User: The target is dUTP diphosphatase, with this sequence: MKIKLFQKDTKLPVKSHLPDSGFDIFMPCDLKLKALQTKTVGLNIGVMIPEGHAGMLVPRSSIAEKGLLIQTSIIDPDYTGEIHLIVTNCSFKTAKIKKGDRVCSLVAYSVLNPYLEIVEEFQKTDRGAKGLGSTGK

The starting antibody Fv, numbered sequentially along each chain, is: VH: EVQLVESGGGLVQPGGSLRLSCAASGFTFSDYTMHWVRQATGKGLEWVSGINTYGFTDYPDSVKGRFTISRENAKNSLYLQMNSLRAGDTAVYYCARSLTPFNSDDQTMAVWGQGTTVTVSS VL: DIQMTQSPSTLSASVGDRVTITCRASQSVSSDLAWYQQKPGKAPKLLIYKASTLESGVPSRFSGSGSGTEFTLTISSLQPDDFATYYCKQYDNGLTFGQGTKVEIK

The predicted pose of the binder on its target:
């Protein structure tokens, strides 16, 4: 997967463990978030996702434990612009993220790209239209 | 008309438990951050808990681990469960609503109830 | 926790006086500072938020100023309705009230 670093000092995303699916992304600047504040921050990276795949930003547990909610983002193969982090401080305390902190992970995964067929009825399945709570968890 | 009405105060022995309720009306309850603030007789105001629209809660060290804030949005109700009560918890307890709904970066308490009195005494 | 210290603790004044109350934070709270008025037996009333923004319906004789660690509530011409206790509250990091300032009739 090709990666562009938008600034000279941009730290290259890393895998925490070799079998892990994601690359840890480093915060490129200090960020202060007041309680309930949402901010959008450029991460100074762009990626070229291979055809048949998608990229996704996922939160890290260390950030989530601070009460910071990171917006999940989908990165399509034809998007080569800067990747942005959208973060909301859901706590009552001012939060700070320092330059160099691992703030989220980028996961690349295979996706189906089906054509839609309009139907009036579905075939019956064991689950059917059962929603939340239809399984043992 | 926007209203907050506290209930559930009373006399309780040290080490006991009490549950306060706050009934809200006249606004969309689920859109607002809610707080409990207490005031001992002749003393200042003390924030004791908050719960935001995301369900996150916070407490000062003086009550953390003993008090639990919760809300039932379907019933327009805010609660404070108080455990392991001490004489220093004796106060009037106010329910308060934030000034603005949703992702306001302003946590100002603009709407207040009348208060309910909690007395912790042997 | 951020400590909020008000001065004076008690202030005696006459109708028509200019009244100034100071609030000091133990660390910077930027402009995340509110002022409340409380009369005996009543819940507090919001006067000012964001250090200097008047709440709707608050008379223009009230004003707030300051940022960082030093904040001031000013009543330009004290009215009979203004004899009360005033509290500052920071909301930059957690929520902390000052100890209050009582404004009494001289």

Model: All the structures and binding changes that follow are computed, not measured.

User: The first step combines VH F56Y and VL S30D, whose original contacts are unknown because the starting pose is uncertain. In the model, do they tighten or loosen the complex?

Model: They tighten the modelled complex, and this variant becomes the template. VH Tyr56 rests against target Cys90, while VL Asp30 forms salt bridges with target Lys32 and Lys34. A negative charge plausibly suits those lysines, though either substitution could be responsible.

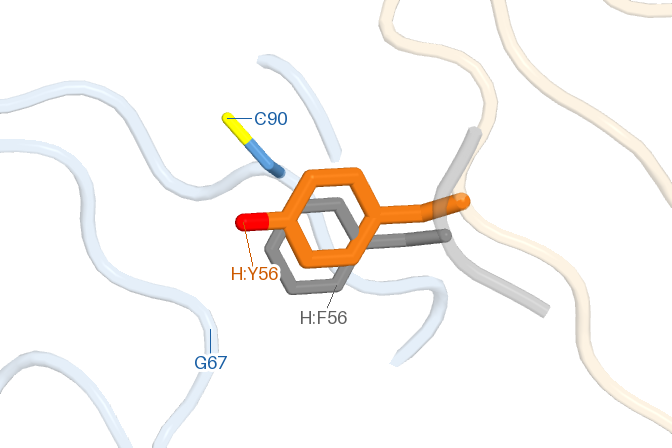
VH F56Y near target Gly67 and Cys90, with the old side chain gray, the new one orange and target residues blue. The close-ups each come from a single predicted structure, whose polar contacts are dashed; a bond that most other predictions lack is treated as absent in the text.

User: VH Tyr54 lies against target Leu36, Thr88 and Cys90. How does predicted binding shift, if at all, with Y54I?

Model: It shifts sharply downward, leaving no reliable pose. Isoleucine is hydrophobic too, but probably cannot cover this patch as a broad ring does.

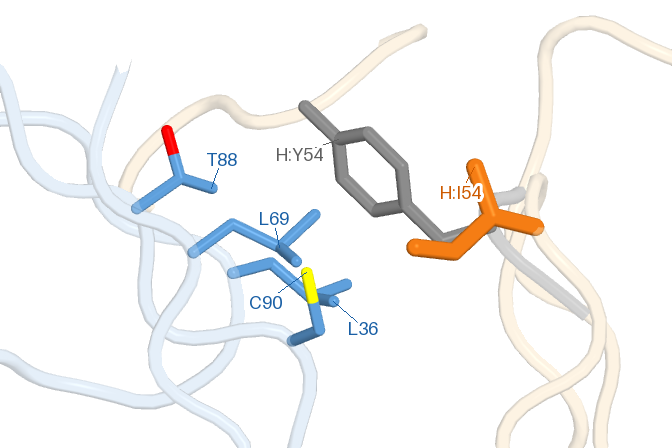
VH Y54I with target Leu36, Leu69, Thr88 and Cys90.

User: VH Gln107 contacts target Ala35 and Leu36. Tell me whether Q107V affects binding.

Model: It seems to: predicted binding weakens. Val107 keeps Leu36 but loses Ala35, suggesting that glutamine's reach matters.

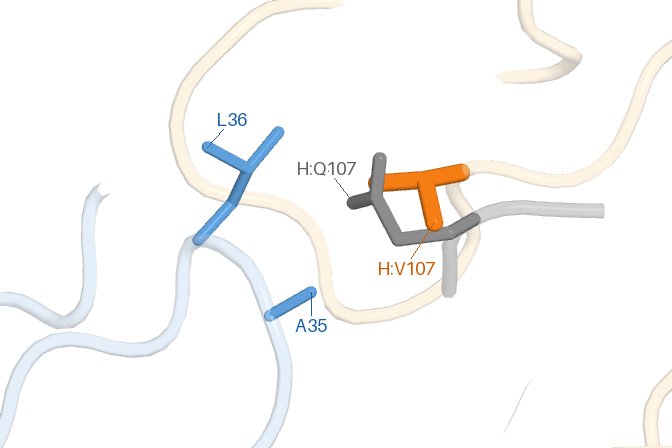
VH Q107V beside target Ala35 and Leu36.

User: Does VH Y56R, replacing the ring against target Cys90, do anything to binding?

Model: Yes, it greatly weakens predicted binding, and the pose becomes uncertain. A flexible, positive side chain may be a poor replacement for a ring on this uncharged spot.

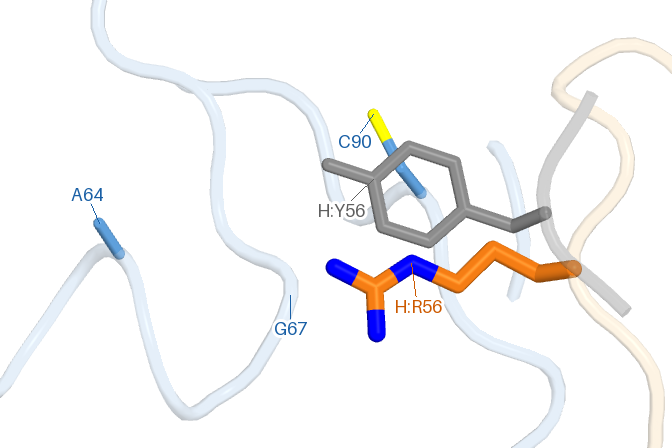
VH Y56R with target Ala64, Gly67 and Cys90.

User: VL Asp92 makes a salt bridge with target Lys34 and hydrogen bonds with target Thr94. Does D92N tighten or loosen the complex?

Model: Neither; modelled binding is about the same, so the template keeps aspartate. Asn92 gives up the salt bridge but preserves the hydrogen bonds. The charge looks dispensable, perhaps because other VL aspartates also pair with Lys34.

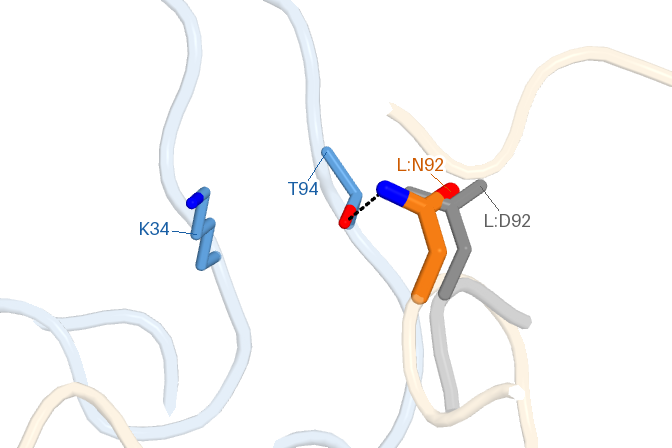
VL D92N beside target Lys34 and Thr94.

User: VH Tyr56 meets target Cys90, and VH Thr57 grazes target Phe92. How does binding shift with Y56N plus T57V?

Model: The prediction falls steeply, and no pose is convincing. Losing the ring again is a plausible cause, but the valine's share cannot be separated.

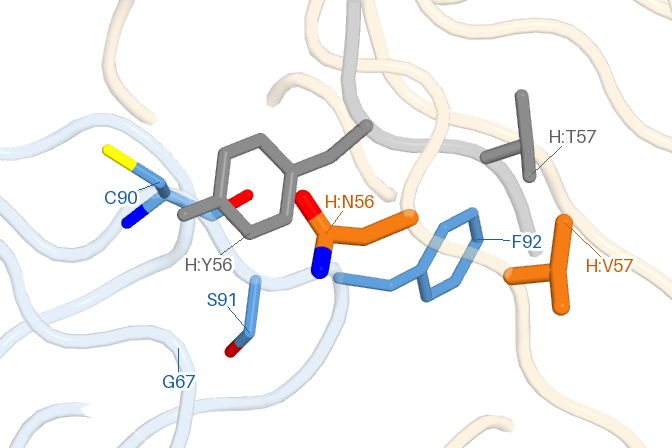
VH Y56N and T57V with target Gly67, Cys90, Ser91 and Phe92.

User: Tell me whether VH T57L with VL D30E affects binding. The threonine skims target Phe92, and the aspartate pairs with target Lys32 and Lys34.

Model: It seems to: computed binding weakens. VH Leu57 still only skims Phe92, and VL Glu30 keeps the salt bridges. Elsewhere, VL Asn93 gains contact with target Thr94, while VL Asp92 loses part of its hydrogen bonding to it. That disturbance may explain the decline, whichever substitution causes it.

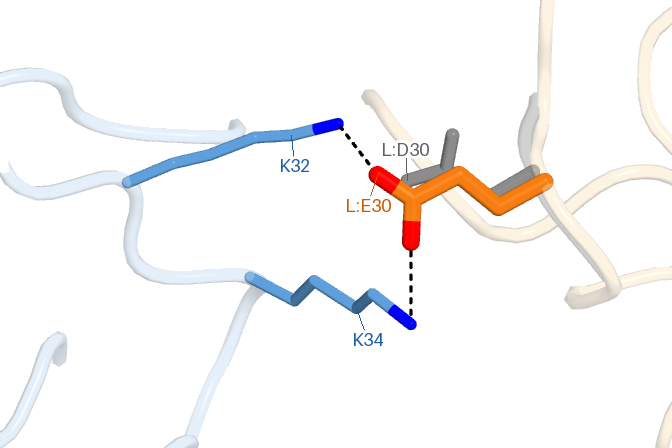
VL D30E near target Lys32 and Lys34, with the old binder laid onto the new pose.

User: VH Tyr54 covers target Leu36, Thr88 and Cys90, while VH Ser104 brushes target Ala35 and Leu36. Does Y54N with S104K do anything?

Model: Yes, predicted binding is much weaker, with no dependable pose. Asparagine probably leaves the tyrosine's patch uncovered, and the added lysine may also be unwelcome near the target's own lysines.

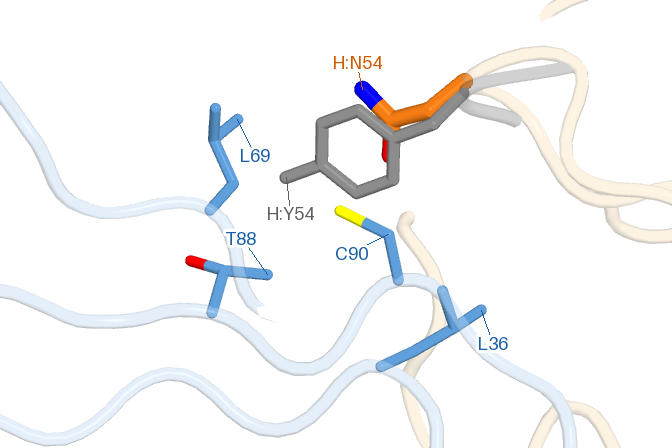
VH Y54N with target Leu36, Leu69, Thr88 and Cys90, the variant laid onto the earlier design's pose.

User: The backbone of VL Gly94 hydrogen-bonds to that of target Phe92. Does G94A tighten or loosen the complex?

Model: It tightens it in the model, and alanine joins the template. The same hydrogen bond remains, so the contacts don't explain the gain. Alanine may restrict the loop to a shape that suits that bond.

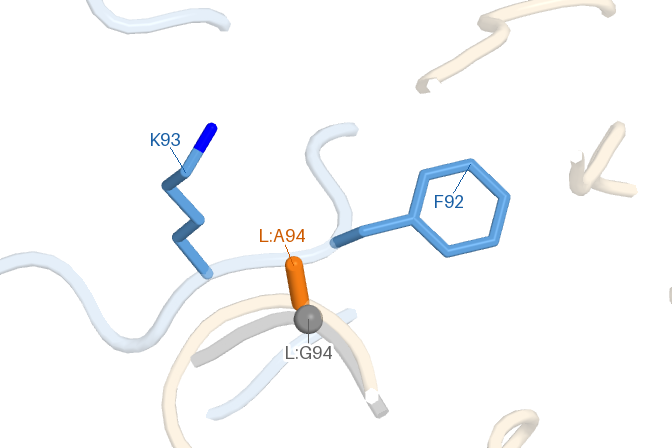
VL G94A beside target Phe92 and Lys93.

User: How does binding shift with VH Y54K and VL D32L? The tyrosine sits on target Leu36, Thr88 and Cys90; the aspartate lies along target Lys34 and forms a salt bridge with it.

Model: It is predicted to shift downward. VH Lys54 retains only Cys90, and VL Leu32 touches Lys34 without pairing with its charge. VH Asp105 picks up a salt bridge to Lys34, but apparently that does not make up for the losses.

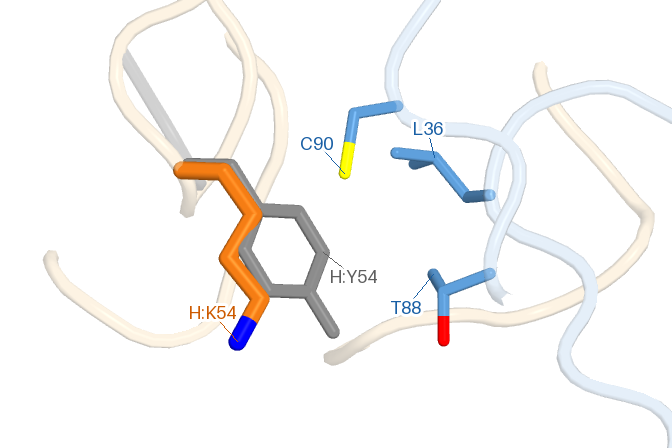
VH Y54K with target Leu36, Thr88 and Cys90.

User: VH Phe102 lightly touches target Leu36, and VH Asp105 has no lasting contact in the template. Tell me whether F102K with D105Y affects binding.

Model: It seems to: predicted binding improves, and both are carried forward. VH Lys102 has no stable contact, while VH Tyr105 settles against target Lys34 and Ala35. A ring can lie along a lysine's hydrocarbon stem, which is a likely benefit, although neither substitution is tested alone.

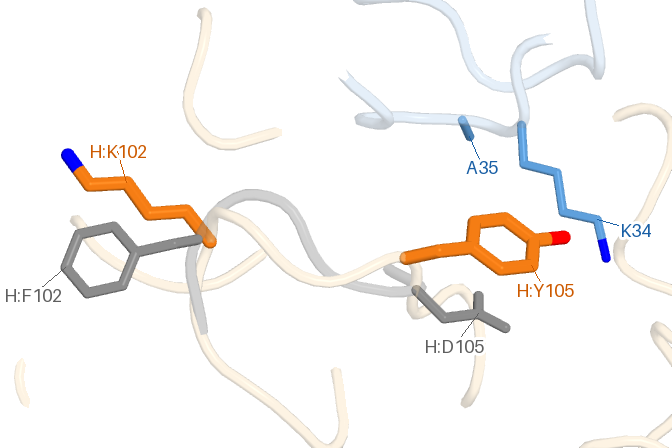
VH D105Y and F102K with target Lys34 and Ala35.

User: VH Gly50 just reaches target Phe92. Does G50R do anything to binding?

Model: Yes, predicted binding drops sharply and the pose is no longer trustworthy. Arginine probably crowds the space that glycine leaves for the target's ring.

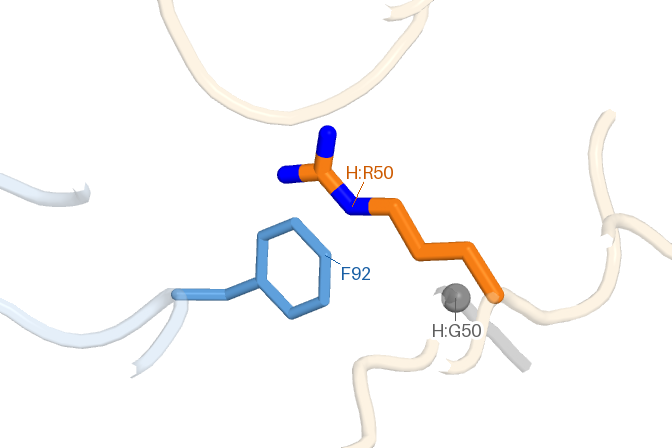
VH G50R beside target Phe92.

User: VH Gly55 makes no persistent contact, and VL Asn93 leans on target Lys93. Do VH G55L and VL N93Q together tighten or loosen the complex?

Model: They tighten the computed complex, giving a new template. VH Leu55 still has no regular partner, but VL Gln93 hydrogen-bonds to the backbone of target Thr94. The longer amide may reach it more easily, though an indirect effect of the leucine remains possible.

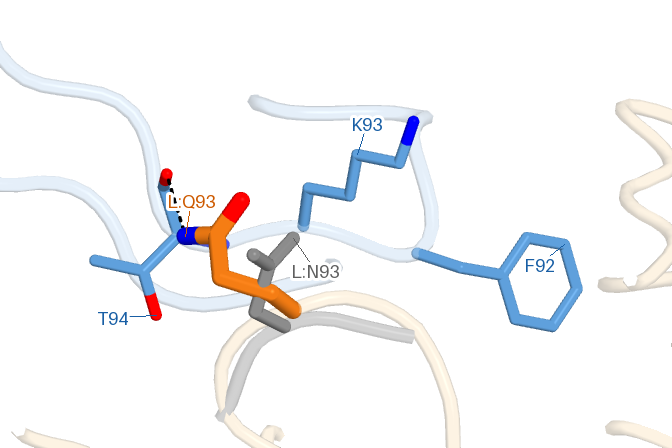
VL N93Q with target Phe92, Lys93 and Thr94.

User: VH Thr33 presses on target Phe92, and VL Asp32 pairs with target Lys34. How does binding shift with VH T33D and VL D32L?

Model: Downward, in the prediction. VH Asp33 leaves Phe92 and only grazes target Leu36, while VL Leu32 merely brushes target Lys34 and Thr94. VH Gln107 moves onto Leu36, losing target Ala35 and both its packing and hydrogen bond with Phe92. The missing salt bridge and the looser hold on Phe92 could each contribute.

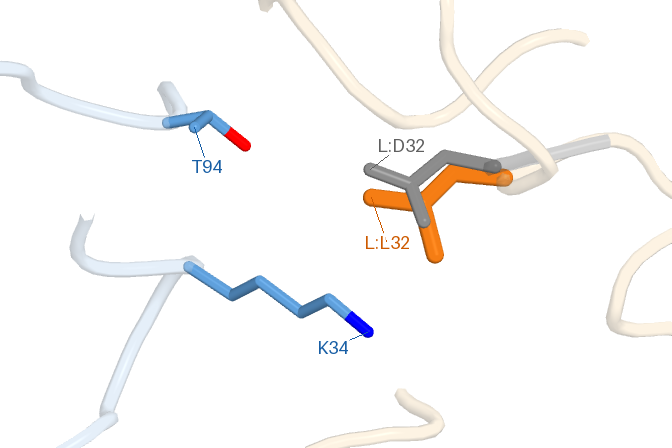
VL D32L near target Lys34 and Thr94.

User: VH Asn52 contacts target Leu36 and Phe92 and hydrogen-bonds to the backbone of target Cys90, which VH Tyr56 also touches. Tell me whether N52Y with Y56L affects binding.

Model: It seems to: predicted binding weakens greatly, without a credible pose. Tyrosine may be too bulky for the asparagine's niche, and position 56 again loses its ring, so either could be the cause.

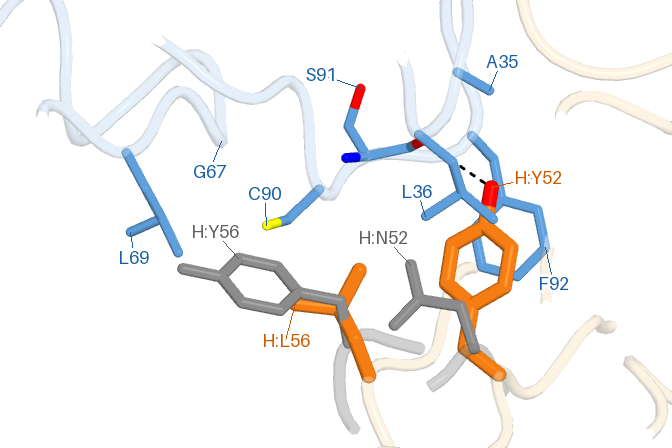
VH N52Y and Y56L with target Ala35, Leu36, Gly67, Leu69, Cys90, Ser91 and Phe92.

User: VH Ser104 skims target Ala35 and Leu36, and VL Asp30 now pairs only with target Lys32. Does VH S104G with VL D30E do anything?

Model: Not really; the prediction is about neutral, and the template stays. VH Gly104 has no steady contact, while VL Glu30 lies against Lys32 and bridges to both it and target Lys34. VH Gln107 again trades target Ala35 and Phe92 for Leu36, so gains and losses may cancel.

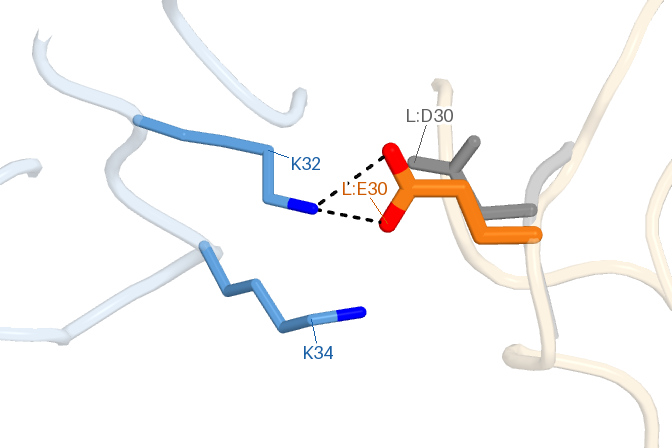
VL D30E with target Lys32 and Lys34.

User: Which design comes out best overall?

Model: The template carrying VH G55L, F56Y, F102K and D105Y with VL S30D, N93Q and G94A. It is predicted to bind far better than the start, with moderate confidence in its interface. Its sequence is: VH: EVQLVESGGGLVQPGGSLRLSCAASGFTFSDYTMHWVRQATGKGLEWVSGINTYLYTDYPDSVKGRFTISRENAKNSLYLQMNSLRAGDTAVYYCARSLTPKNSYDQTMAVWGQGTTVTVSS VL: DIQMTQSPSTLSASVGDRVTITCRASQSVDSDLAWYQQKPGKAPKLLIYKASTLESGVPSRFSGSGSGTEFTLTISSLQPDDFATYYCKQYDQALTFGQGTKVEIK

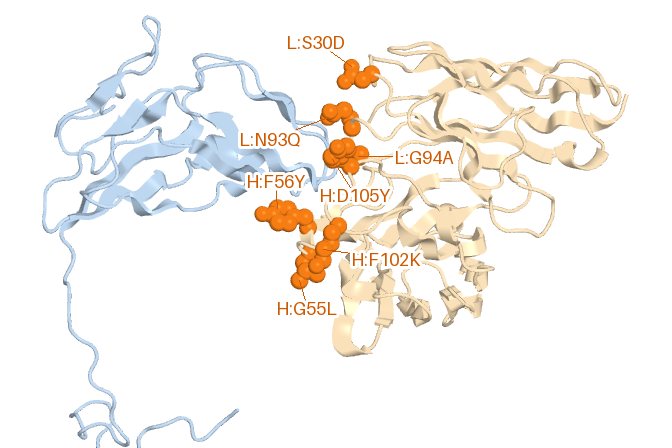
The whole final complex, with the target pale blue, the binder pale orange and side chains that differ from the start as orange spheres.

User: What does this target want from a binder?

Model: The predictions favor aromatic cover of its uncharged patch: VH Tyr54 over target Leu36, Thr88 and Cys90, with VH Tyr56 alongside on Cys90. Every variant that removes either ring from the template fares worse. They also favor keeping target Phe92 surrounded by VH Thr33, His35, Asn52, Asp58 and Gln107, with room left at VH Gly50. Asn52 and Gln107 supply amides that bond to the target backbone at Cys90 and Phe92, respectively.

At the target's lysines, the models favor acids, with VL Asp30 facing Lys32 and VL Asp32 facing Lys34, plus the ring of VH Tyr105 against target Lys34 and Gln37. VL Asp92, Gln93 and Ala94 hold target Phe92 and Thr94 through hydrogen bonds, which appear to matter more than the charge at VL 92.

The predictions argue against bulk at VH 50 and a shorter side chain at VH 107. Less certainly, since these come only in paired substitutions, they disfavor a large ring at VH 52, an acid at VH 33 and loss of the acid at VL 32.